An antibody approaching this site has to cover a surface crowded with carboxylates, with a few basic side chains and small nonpolar patches scattered among them, and also deal with the exposed backbone of a strand edge. The target is an HPr family phosphocarrier protein from Bacillota, and the binder is an antibody Fv. All structures and binding effects described here are computed, and none is an experimental measurement.

Target sequence: MVEEKVVLDNDIGLMGRPAANFIQTAKKFLADVYLERDHKVFNGKSIMSVLSMGAGKGAKFTLRTDGPDEKEALEALLTYLKHDITLY

Starting Fv: VH: EVQLVESGGGLVQPGGSLRLSCAASGFTYKYPRIHWVRQAPGKGLEWVASIKPAIGRTSYADSVKGRFTISADTSKNTAYLQMNSLRAEDTAVYYCARQDRYVRRYGDDNDKEKYYWGQGTLVTVSS VL: DIQMTQSPSSLSASVGDRVTITCRASQSISNYLAWYQQKPGKAPKLLIYSASNLQSGVPSRFSGSRSGTDFTLTISSLQPEDFATYYCQQLYNPPLTFGQGTKVEIK

Here is the predicted structure of the unmutated complex.
Amino acid sequence: MVEEKVVLDNDIGLMGRPAANFIQTAKKFLADVYLERDHKVFNGKSIMSVLSMGAGKGAKFTLRTDGPDEKEALEALLTYLKHDITLY
Amino acid sequence: EVQLVESGGGLVQPGGSLRLSCAASGFTYKYPRIHWVRQAPGKGLEWVASIKPAIGRTSYADSVKGRFTISADTSKNTAYLQMNSLRAEDTAVYYCARQDRYVRRYGDDNDKEKYYWGQGTLVTVSS
Amino acid sequence: DIQMTQSPSSLSASVGDRVTITCRASQSISNYLAWYQQKPGKAPKLLIYSASNLQSGVPSRFSGSRSGTDFTLTISSLQPEDFATYYCQQLYNPPLTFGQGTKVEIK
């Protein structure tokens, strides 16, 4: 399992289309995806779970991936969150 | 100091049900993988089911899909295997195993795991 | 589904012998392979995780290696306590299949 901390910088955070695109990226990988915010854990491959996290602009959370391609999954999702989320 | 204890095995007729429990104590790692592994008398090891309790992700062997359900109650540090529609071929010792694959920062290459096994509980499906 | 073909199914050996057990995966599983030892009436015990990493408390005479989809457990000098059944298991993707086992017996 690998992890990294995230701070969202886009206007609406991880909701709406940014959340849908995050899920689409996450589903390309075998690894399971965990999001942790405020001591609660969310399934990063479930749109309902990600939306329930309620992560707006400036939200801080930990991204974790667990599986055979966990490093590749984490890198792709970090790239999305840091760079591609603003291209929405 | 860490311990896994299986319970709930016994004698049951074909078509019956049993619920196995795996009680964990002394563990601090938050992201375990819990496995049920069975061994029929005089046979090899067979993987049955797994759960990642933190996200509720489950998986099953084809031989048990639709009949067995793995679950976990994280507040009790306990995993369960609900076994329905039992058959003679389900007769085995059922082991609980816990896999703790420790979390690391991206770029840290120090991969570390711990594996733990319970002592097993016998399930006999017989007329 | 990933098949794990373990060989031999049994072997006889003397104390001090070098013992080699192999598992072949039907597809790439990277290094996600474990080796277990099991004695009669006992739960399995982890020997090797991630193909080559020796578990804490396991004697250094045990070693694991990988070449592509071929995995090897080696006991460099067999001891009396090593007479047991050995299993490999792939931990890459469900179903998390075991090899058929190798029984190591006294010659």

Numbering runs sequentially along each chain. Binder residues are labelled heavy-chain or light-chain, and all others belong to the target. The starting Fv is the current lead until a design displaces it.

The first design swaps heavy-chain tyrosine 106 to arginine. This CDR-H3 tyrosine pairs its backbone with Glu3, rests against Lys71 and Leu74, and hydrogen-bonds to Glu75. The modelled interaction gets stronger, and this becomes the current lead. The arginine keeps the backbone pairing, lies along Leu74 and Leu78, and forms salt bridges with Glu4 and Glu75, while heavy-chain Arg105 gives up Glu4. Linking the acidic strand to the acidic helix probably outweighs the approach to Lys82.

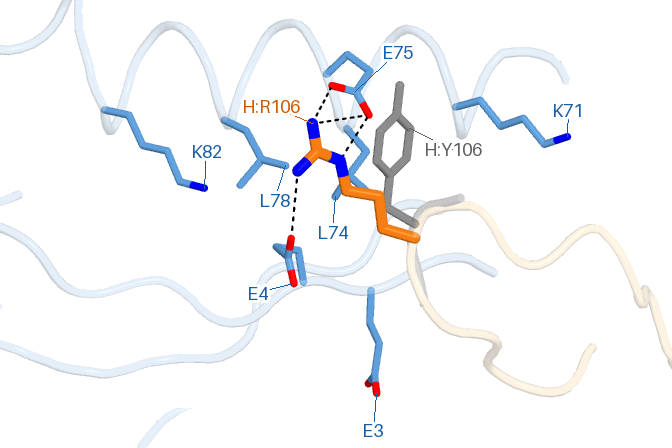
Heavy-chain tyrosine 106 to arginine near Glu3, Glu4, Leu74 and Glu75, with the old side chain gray, the new one orange and target residues blue. The close-ups each come from a single predicted structure, whose polar contacts are dashed; a bond that most other predictions lack is treated as absent in the text.

The next design changes heavy-chain alanine 54 to glycine, arginine 57 to leucine, tyrosine 102 to arginine and arginine 106 to leucine. The alanine touches Tyr34, the tyrosine grazes Met1, and the arginines bridge to Asp32 and to Glu4 and Glu75, respectively. It is expected to be a much weaker binder. Heavy-chain Leu106 meets Lys71 and Leu74 but loses the bridges and backbone pairing, and the other new residues make only glancing contact. The lost charge pairs may matter, though no single swap can be blamed.

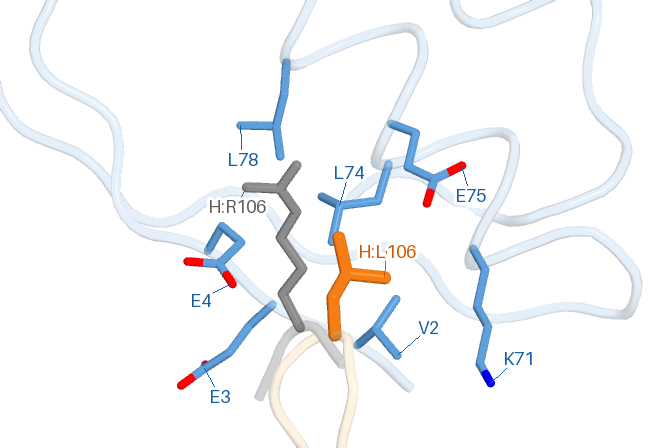
Heavy-chain arginine 106 to leucine, with Glu3, Glu4, Lys71, Leu74 and Glu75.

Another design combines heavy-chain tyrosine 31 to leucine, isoleucine 55 to leucine and arginine 57 to glycine with light-chain tyrosine 92 to glutamate. Heavy-chain Tyr31 sits among Met1, Tyr34, Val41 and Arg64, hydrogen-bonding to Glu36 and Arg64. Heavy-chain Ile55 covers Asp32, Tyr34 and Asn43, heavy-chain Arg57 pairs with Asp32, and light-chain Tyr92 covers Leu30 and Pro68. By the model, this is far less likely to bind. Both leucines keep the same neighbours, but the tyrosine's hydrogen bonds go, the glycine holds nothing, and the glutamate loses Leu30. Several losses may be adding up.

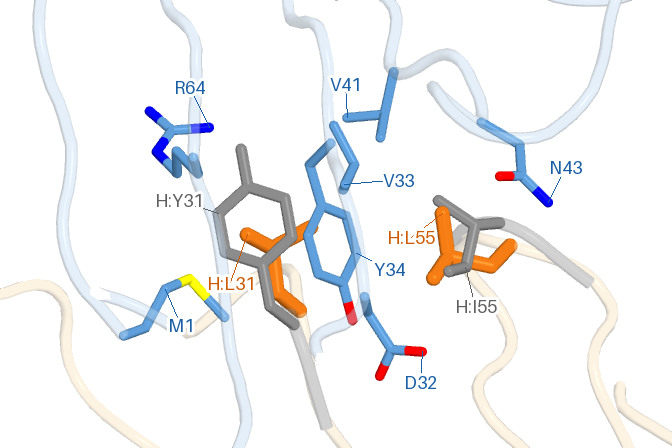
Heavy-chain tyrosine 31 to leucine and isoleucine 55 to leucine, with Met1, Asp32, Tyr34, Val41 and Arg64.

Heavy-chain arginine 57 to tryptophan, on its own, replaces a CDR-H2 residue that bridges to Asp32 but lies near the like charge of Lys45. The modelled interaction is essentially unchanged, and the current lead stays. The tryptophan finds no lasting contact, heavy-chain Lys52 releases Asp66, and heavy-chain Arg33 picks up Asp32. Neighbouring cations seem able to cover for this arginine, so its loss is an unlikely sole cause of the two preceding drops.

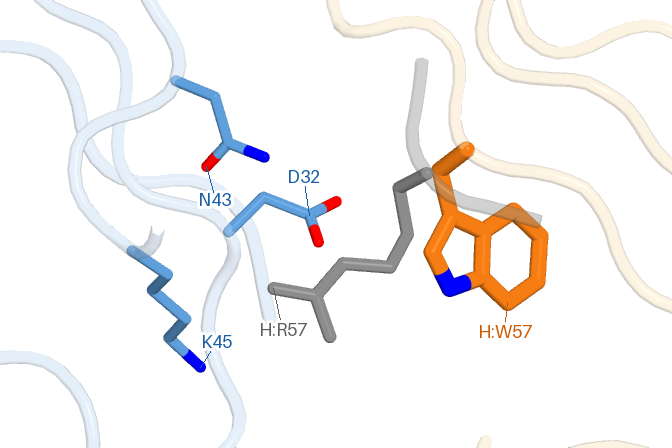
Heavy-chain arginine 57 to tryptophan, with Asp32, Asn43 and Lys45.

Heavy-chain lysine 52 to tyrosine acts nearby, on a residue that bridges Asp32 and Asp66 and hydrogen-bonds to the Asp66 backbone. This design is expected to be a far weaker binder. The model cannot place it reliably, so there are no new contacts to interpret. A bulky, neutral ring is plausibly a poor substitute for a flexible cation between two carboxylates.

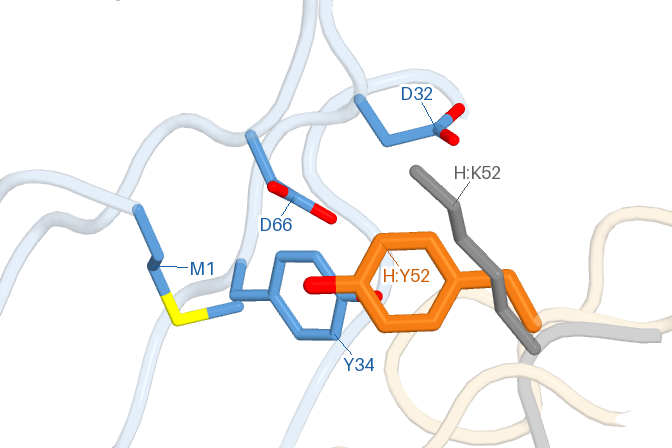
Heavy-chain lysine 52 to tyrosine, laid onto the earlier design's pose, with Asp32, Tyr34 and Asp66.

In CDR-H1, heavy-chain tyrosine 31 to histidine alters the ring that lies among Met1, Tyr34, Val41 and Arg64 and reaches Glu36. The modelled interaction gets much weaker. Histidine retains Met1 and a hydrogen bond to Arg64 but loses Tyr34, Val41 and Glu36, and heavy-chain Arg33 lets go of Asp66. The smaller, more polar ring probably cannot span this patch.

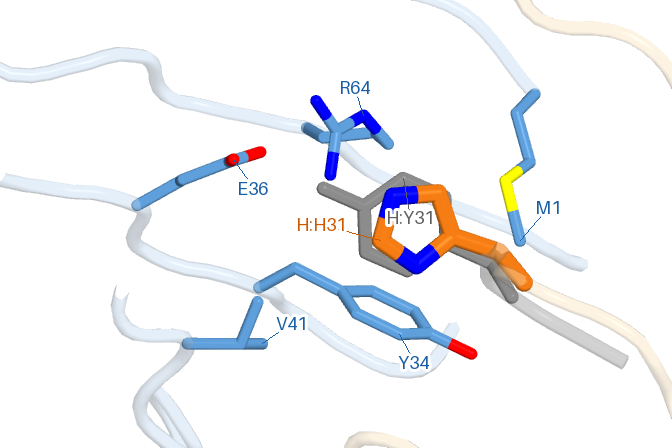
Heavy-chain tyrosine 31 to histidine, with Met1, Tyr34, Glu36, Val41 and Arg64.

The following design swaps heavy-chain tyrosine 31 to glutamate, arginine 57 to glutamine, valine 103 to alanine and arginine 106 to lysine. These positions serve, in order, the Tyr34 patch, Asp32, the Met1–Glu3–Arg64 cluster, and Glu4 and Glu75. It is far less likely to bind, by the model. The glutamate pairs with Arg64 but sits close to Glu36, the glutamine only brushes Asp32, the alanine misses Arg64, and the lysine holds only Glu75. Repulsion and thinner packing could both contribute.

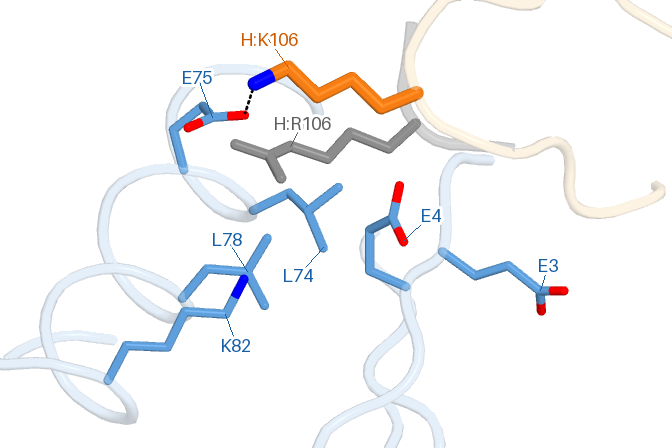
Heavy-chain arginine 106 to lysine, with Glu3, Glu4, Leu74, Glu75 and Leu78.

Light-chain tyrosine 32 to tryptophan changes a CDR-L1 residue that, in the current lead, rests on Gly67 and Pro68 and hydrogen-bonds to the Gly67 backbone. This is expected to be a stronger binder and takes over as the current lead. The indole touches the same residues without the hydrogen bond. Glycine and proline offer a surface well suited to aromatic stacking, so the broader ring probably more than repays the lost hydroxyl.

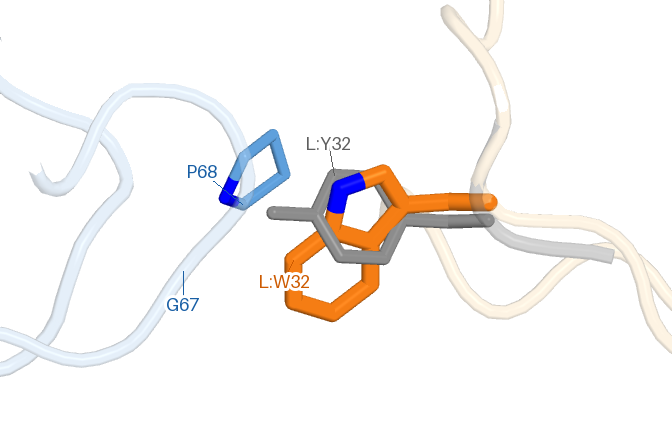
Light-chain tyrosine 32 to tryptophan, with Gly67 and Pro68.

Next come heavy-chain arginine 33 to leucine, arginine 101 to methionine, arginine 104 to isoleucine and aspartate 111 to glycine, all together. The first arginine pairs with Asp66, the second with Asp66 and Glu70, and the third with Glu70 while its backbone bonds to Met1 and Glu3. The aspartate lies near Glu70. The modelled interaction weakens greatly, and no dependable binding geometry emerges. Stripping three cations from this acidic cluster is a likely cause, though their shares cannot be separated.

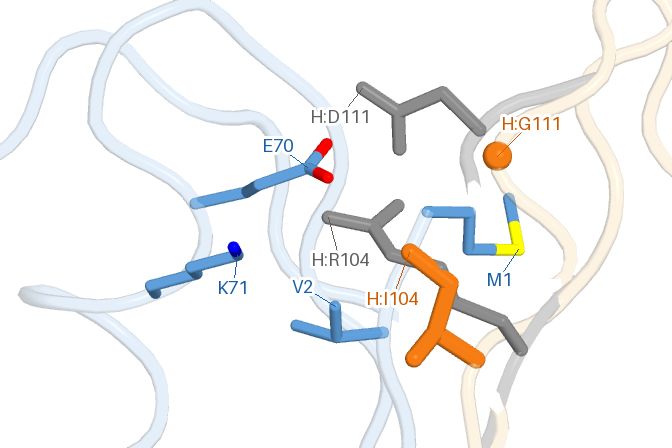
Heavy-chain arginine 104 to isoleucine and aspartate 111 to glycine, with Met1, Val2, Glu70 and Lys71.

Heavy-chain arginine 101 to tyrosine changes just the residue that bridges Asp66 and Glu70. The result is expected to be a much weaker binder. The tyrosine merely skims Asp66, and heavy-chain Val103 loses Arg64. Two closely spaced carboxylates apparently need a countercharge here, which a phenol cannot supply.

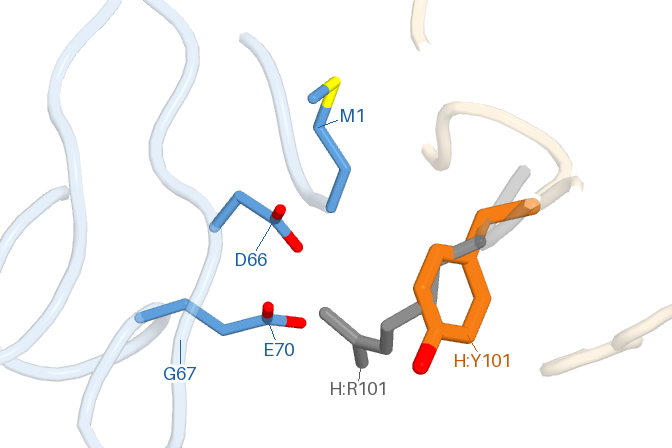
Heavy-chain arginine 101 to tyrosine, with Asp66, Gly67 and Glu70.

Heavy-chain arginine 104 to glutamate reverses the charge of a residue that bonds to the Met1 and Glu3 backbone, leans on Val2, and pairs with Glu70 beside Lys71. By the model, binding becomes far less likely. The glutamate gains a bridge to Lys71 but now faces Glu70, and both it and heavy-chain Arg106 lose their backbone bonds to Glu3. The new charge pair seems poor compensation for repulsion and a loosened strand pairing.

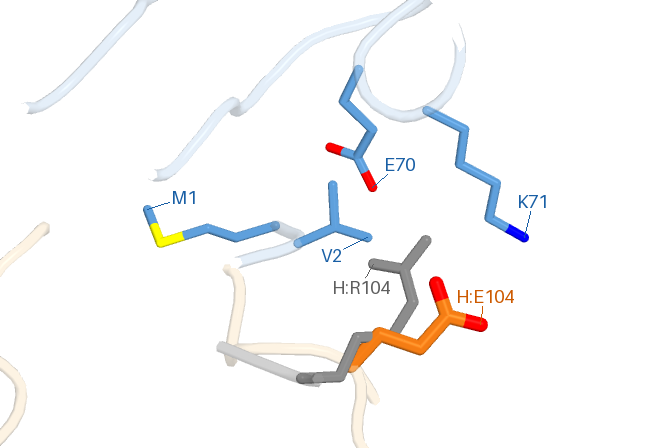
Heavy-chain arginine 104 to glutamate, with Met1, Val2, Glu70 and Lys71.

Heavy-chain isoleucine 55 to tyrosine enlarges the side chain lying over Asp32, Tyr34 and Asn43. The modelled interaction gets much weaker. Yet the tyrosine keeps those neighbours and adds a hydrogen bond to the Val33 backbone, so the contacts do not explain the drop.

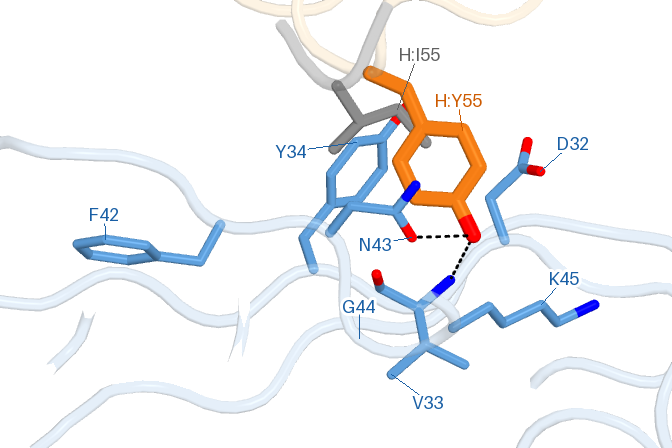
Heavy-chain isoleucine 55 to tyrosine, with Asp32, Val33, Tyr34 and Asn43.

A design spanning both chains joins heavy-chain arginine 104 to lysine and aspartate 111 to asparagine with light-chain tryptophan 32 to tyrosine and proline 94 to tyrosine. The arginine holds Glu70 and the strand edge, the aspartate sits near Glu70, the tryptophan covers Gly67 and Pro68, and the proline has no persistent contact. It is expected to be a far weaker binder, and its position on the target is uncertain. The swaps undo an earlier gain and might also reshape the loops, but the cause remains unresolved.

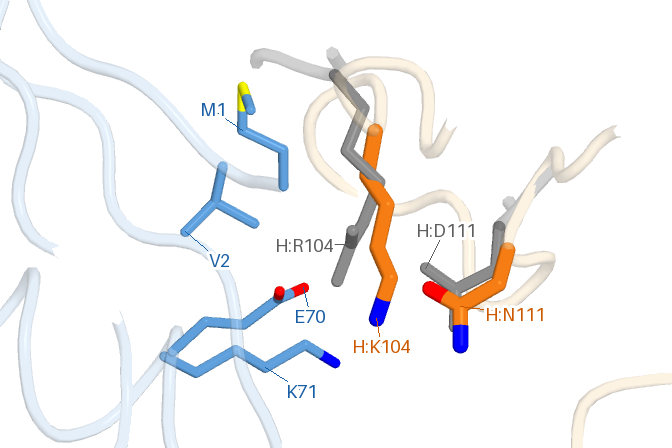
Heavy-chain arginine 104 to lysine and aspartate 111 to asparagine, with Met1, Val2, Glu70 and Lys71.

Light-chain tyrosine 92 to leucine replaces the CDR-L3 ring that spans Leu30 and Pro68. This design is less likely to bind, by the model. Leucine touches only Pro68, and heavy-chain Lys52 loses its bridge to Asp66. The shorter side chain probably lacks the reach to cover both nonpolar residues.

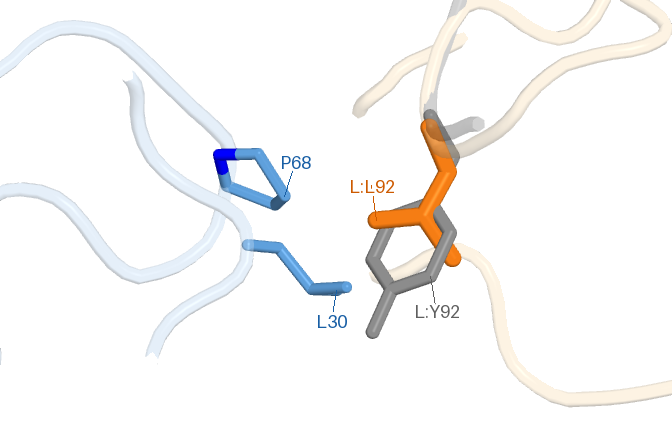
Light-chain tyrosine 92 to leucine, with Leu30 and Pro68.

Heavy-chain valine 103 to alanine, now alone, trims the side chain nestled among Met1, Glu3 and Arg64. The modelled interaction gets weaker. Alanine no longer reaches Arg64, and heavy-chain Arg106 loses its backbone bond to Glu3. Branched bulk here may help hold CDR-H3 against the strand.

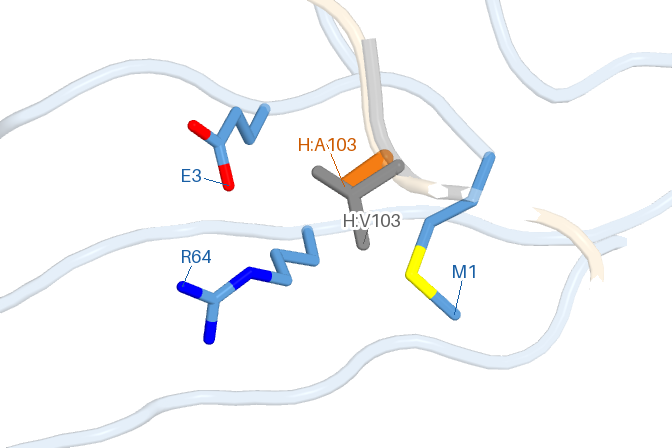
Heavy-chain valine 103 to alanine, with Met1, Glu3 and Arg64.

Another design swaps heavy-chain arginine 33 to histidine, lysine 52 to arginine, valine 103 to isoleucine and arginine 105 to lysine. In order, the old residues pair with Asp66, bridge Asp32 and Asp66, fill the space by Met1, Glu3 and Arg64, and graze Glu3. It is expected to be a stronger binder and becomes the current lead. The histidine has no stable contact, the new arginine bridges both aspartates, the isoleucine keeps the valine's neighbours, and the new lysine pairs with Glu3. Heavy-chain Tyr31 loses its hydrogen bond to Glu36. Better-placed charge or fuller packing could explain the gain, but no swap can be credited individually.

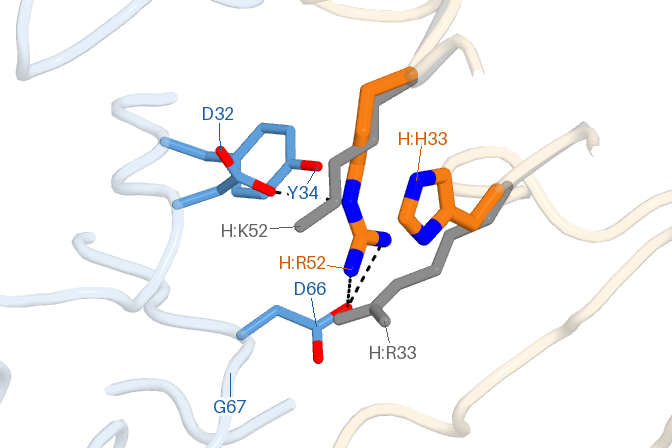
Heavy-chain lysine 52 to arginine and arginine 33 to histidine, with Asp32, Tyr34 and Asp66.

That design is the best overall, with a confidently modelled interface and far stronger predicted binding than the starting Fv. It carries heavy-chain His33, Arg52, Ile103, Lys105 and Arg106, plus light-chain Trp32.

Final Fv: VH: EVQLVESGGGLVQPGGSLRLSCAASGFTYKYPHIHWVRQAPGKGLEWVASIRPAIGRTSYADSVKGRFTISADTSKNTAYLQMNSLRAEDTAVYYCARQDRYIRKRGDDNDKEKYYWGQGTLVTVSS VL: DIQMTQSPSSLSASVGDRVTITCRASQSISNWLAWYQQKPGKAPKLLIYSASNLQSGVPSRFSGSRSGTDFTLTISSLQPEDFATYYCQQLYNPPLTFGQGTKVEIK

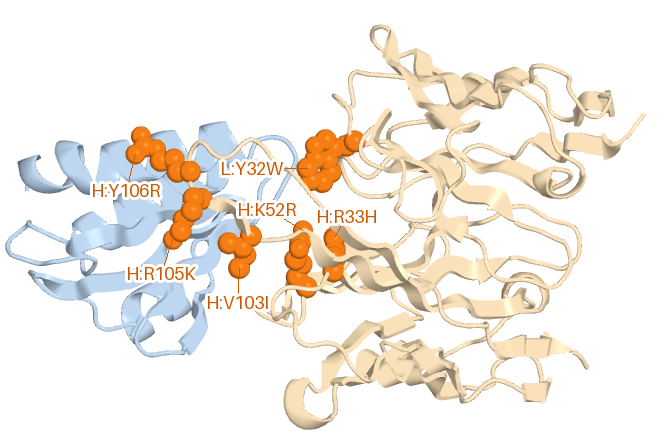
The final complex, with the target pale blue, the binder pale orange and side chains that differ from the start as orange spheres.

The predictions favor a binder that meets this target's carboxylates with long cations, especially where one side chain can reach two of them. That means arginine or lysine at heavy-chain 52 for Asp32 and Asp66, arginine at heavy-chain 101 for Asp66 and Glu70, and arginine at heavy-chain 106 for Glu4 and Glu75. Heavy-chain Arg104 serves Glu70 and helps pair the CDR-H3 backbone with Met1 and Glu3. The charges at heavy-chain 33 and 57 appear more dispensable when neighbours cover the aspartates.

Around these charges, the model prefers tyrosine at heavy-chain 31 on the Tyr34–Val41–Arg64 patch, isoleucine at heavy-chain 55, and valine or isoleucine at heavy-chain 103. Over the Pro68 loop it favors broad rings, tryptophan at light-chain 32 and tyrosine at light-chain 92. It disfavors trading the bridging cations for neutral side chains, turning heavy-chain 104 acidic, shrinking the residues that cover the nonpolar patches, and putting tyrosine at heavy-chain 55, even though that adds a hydrogen bond.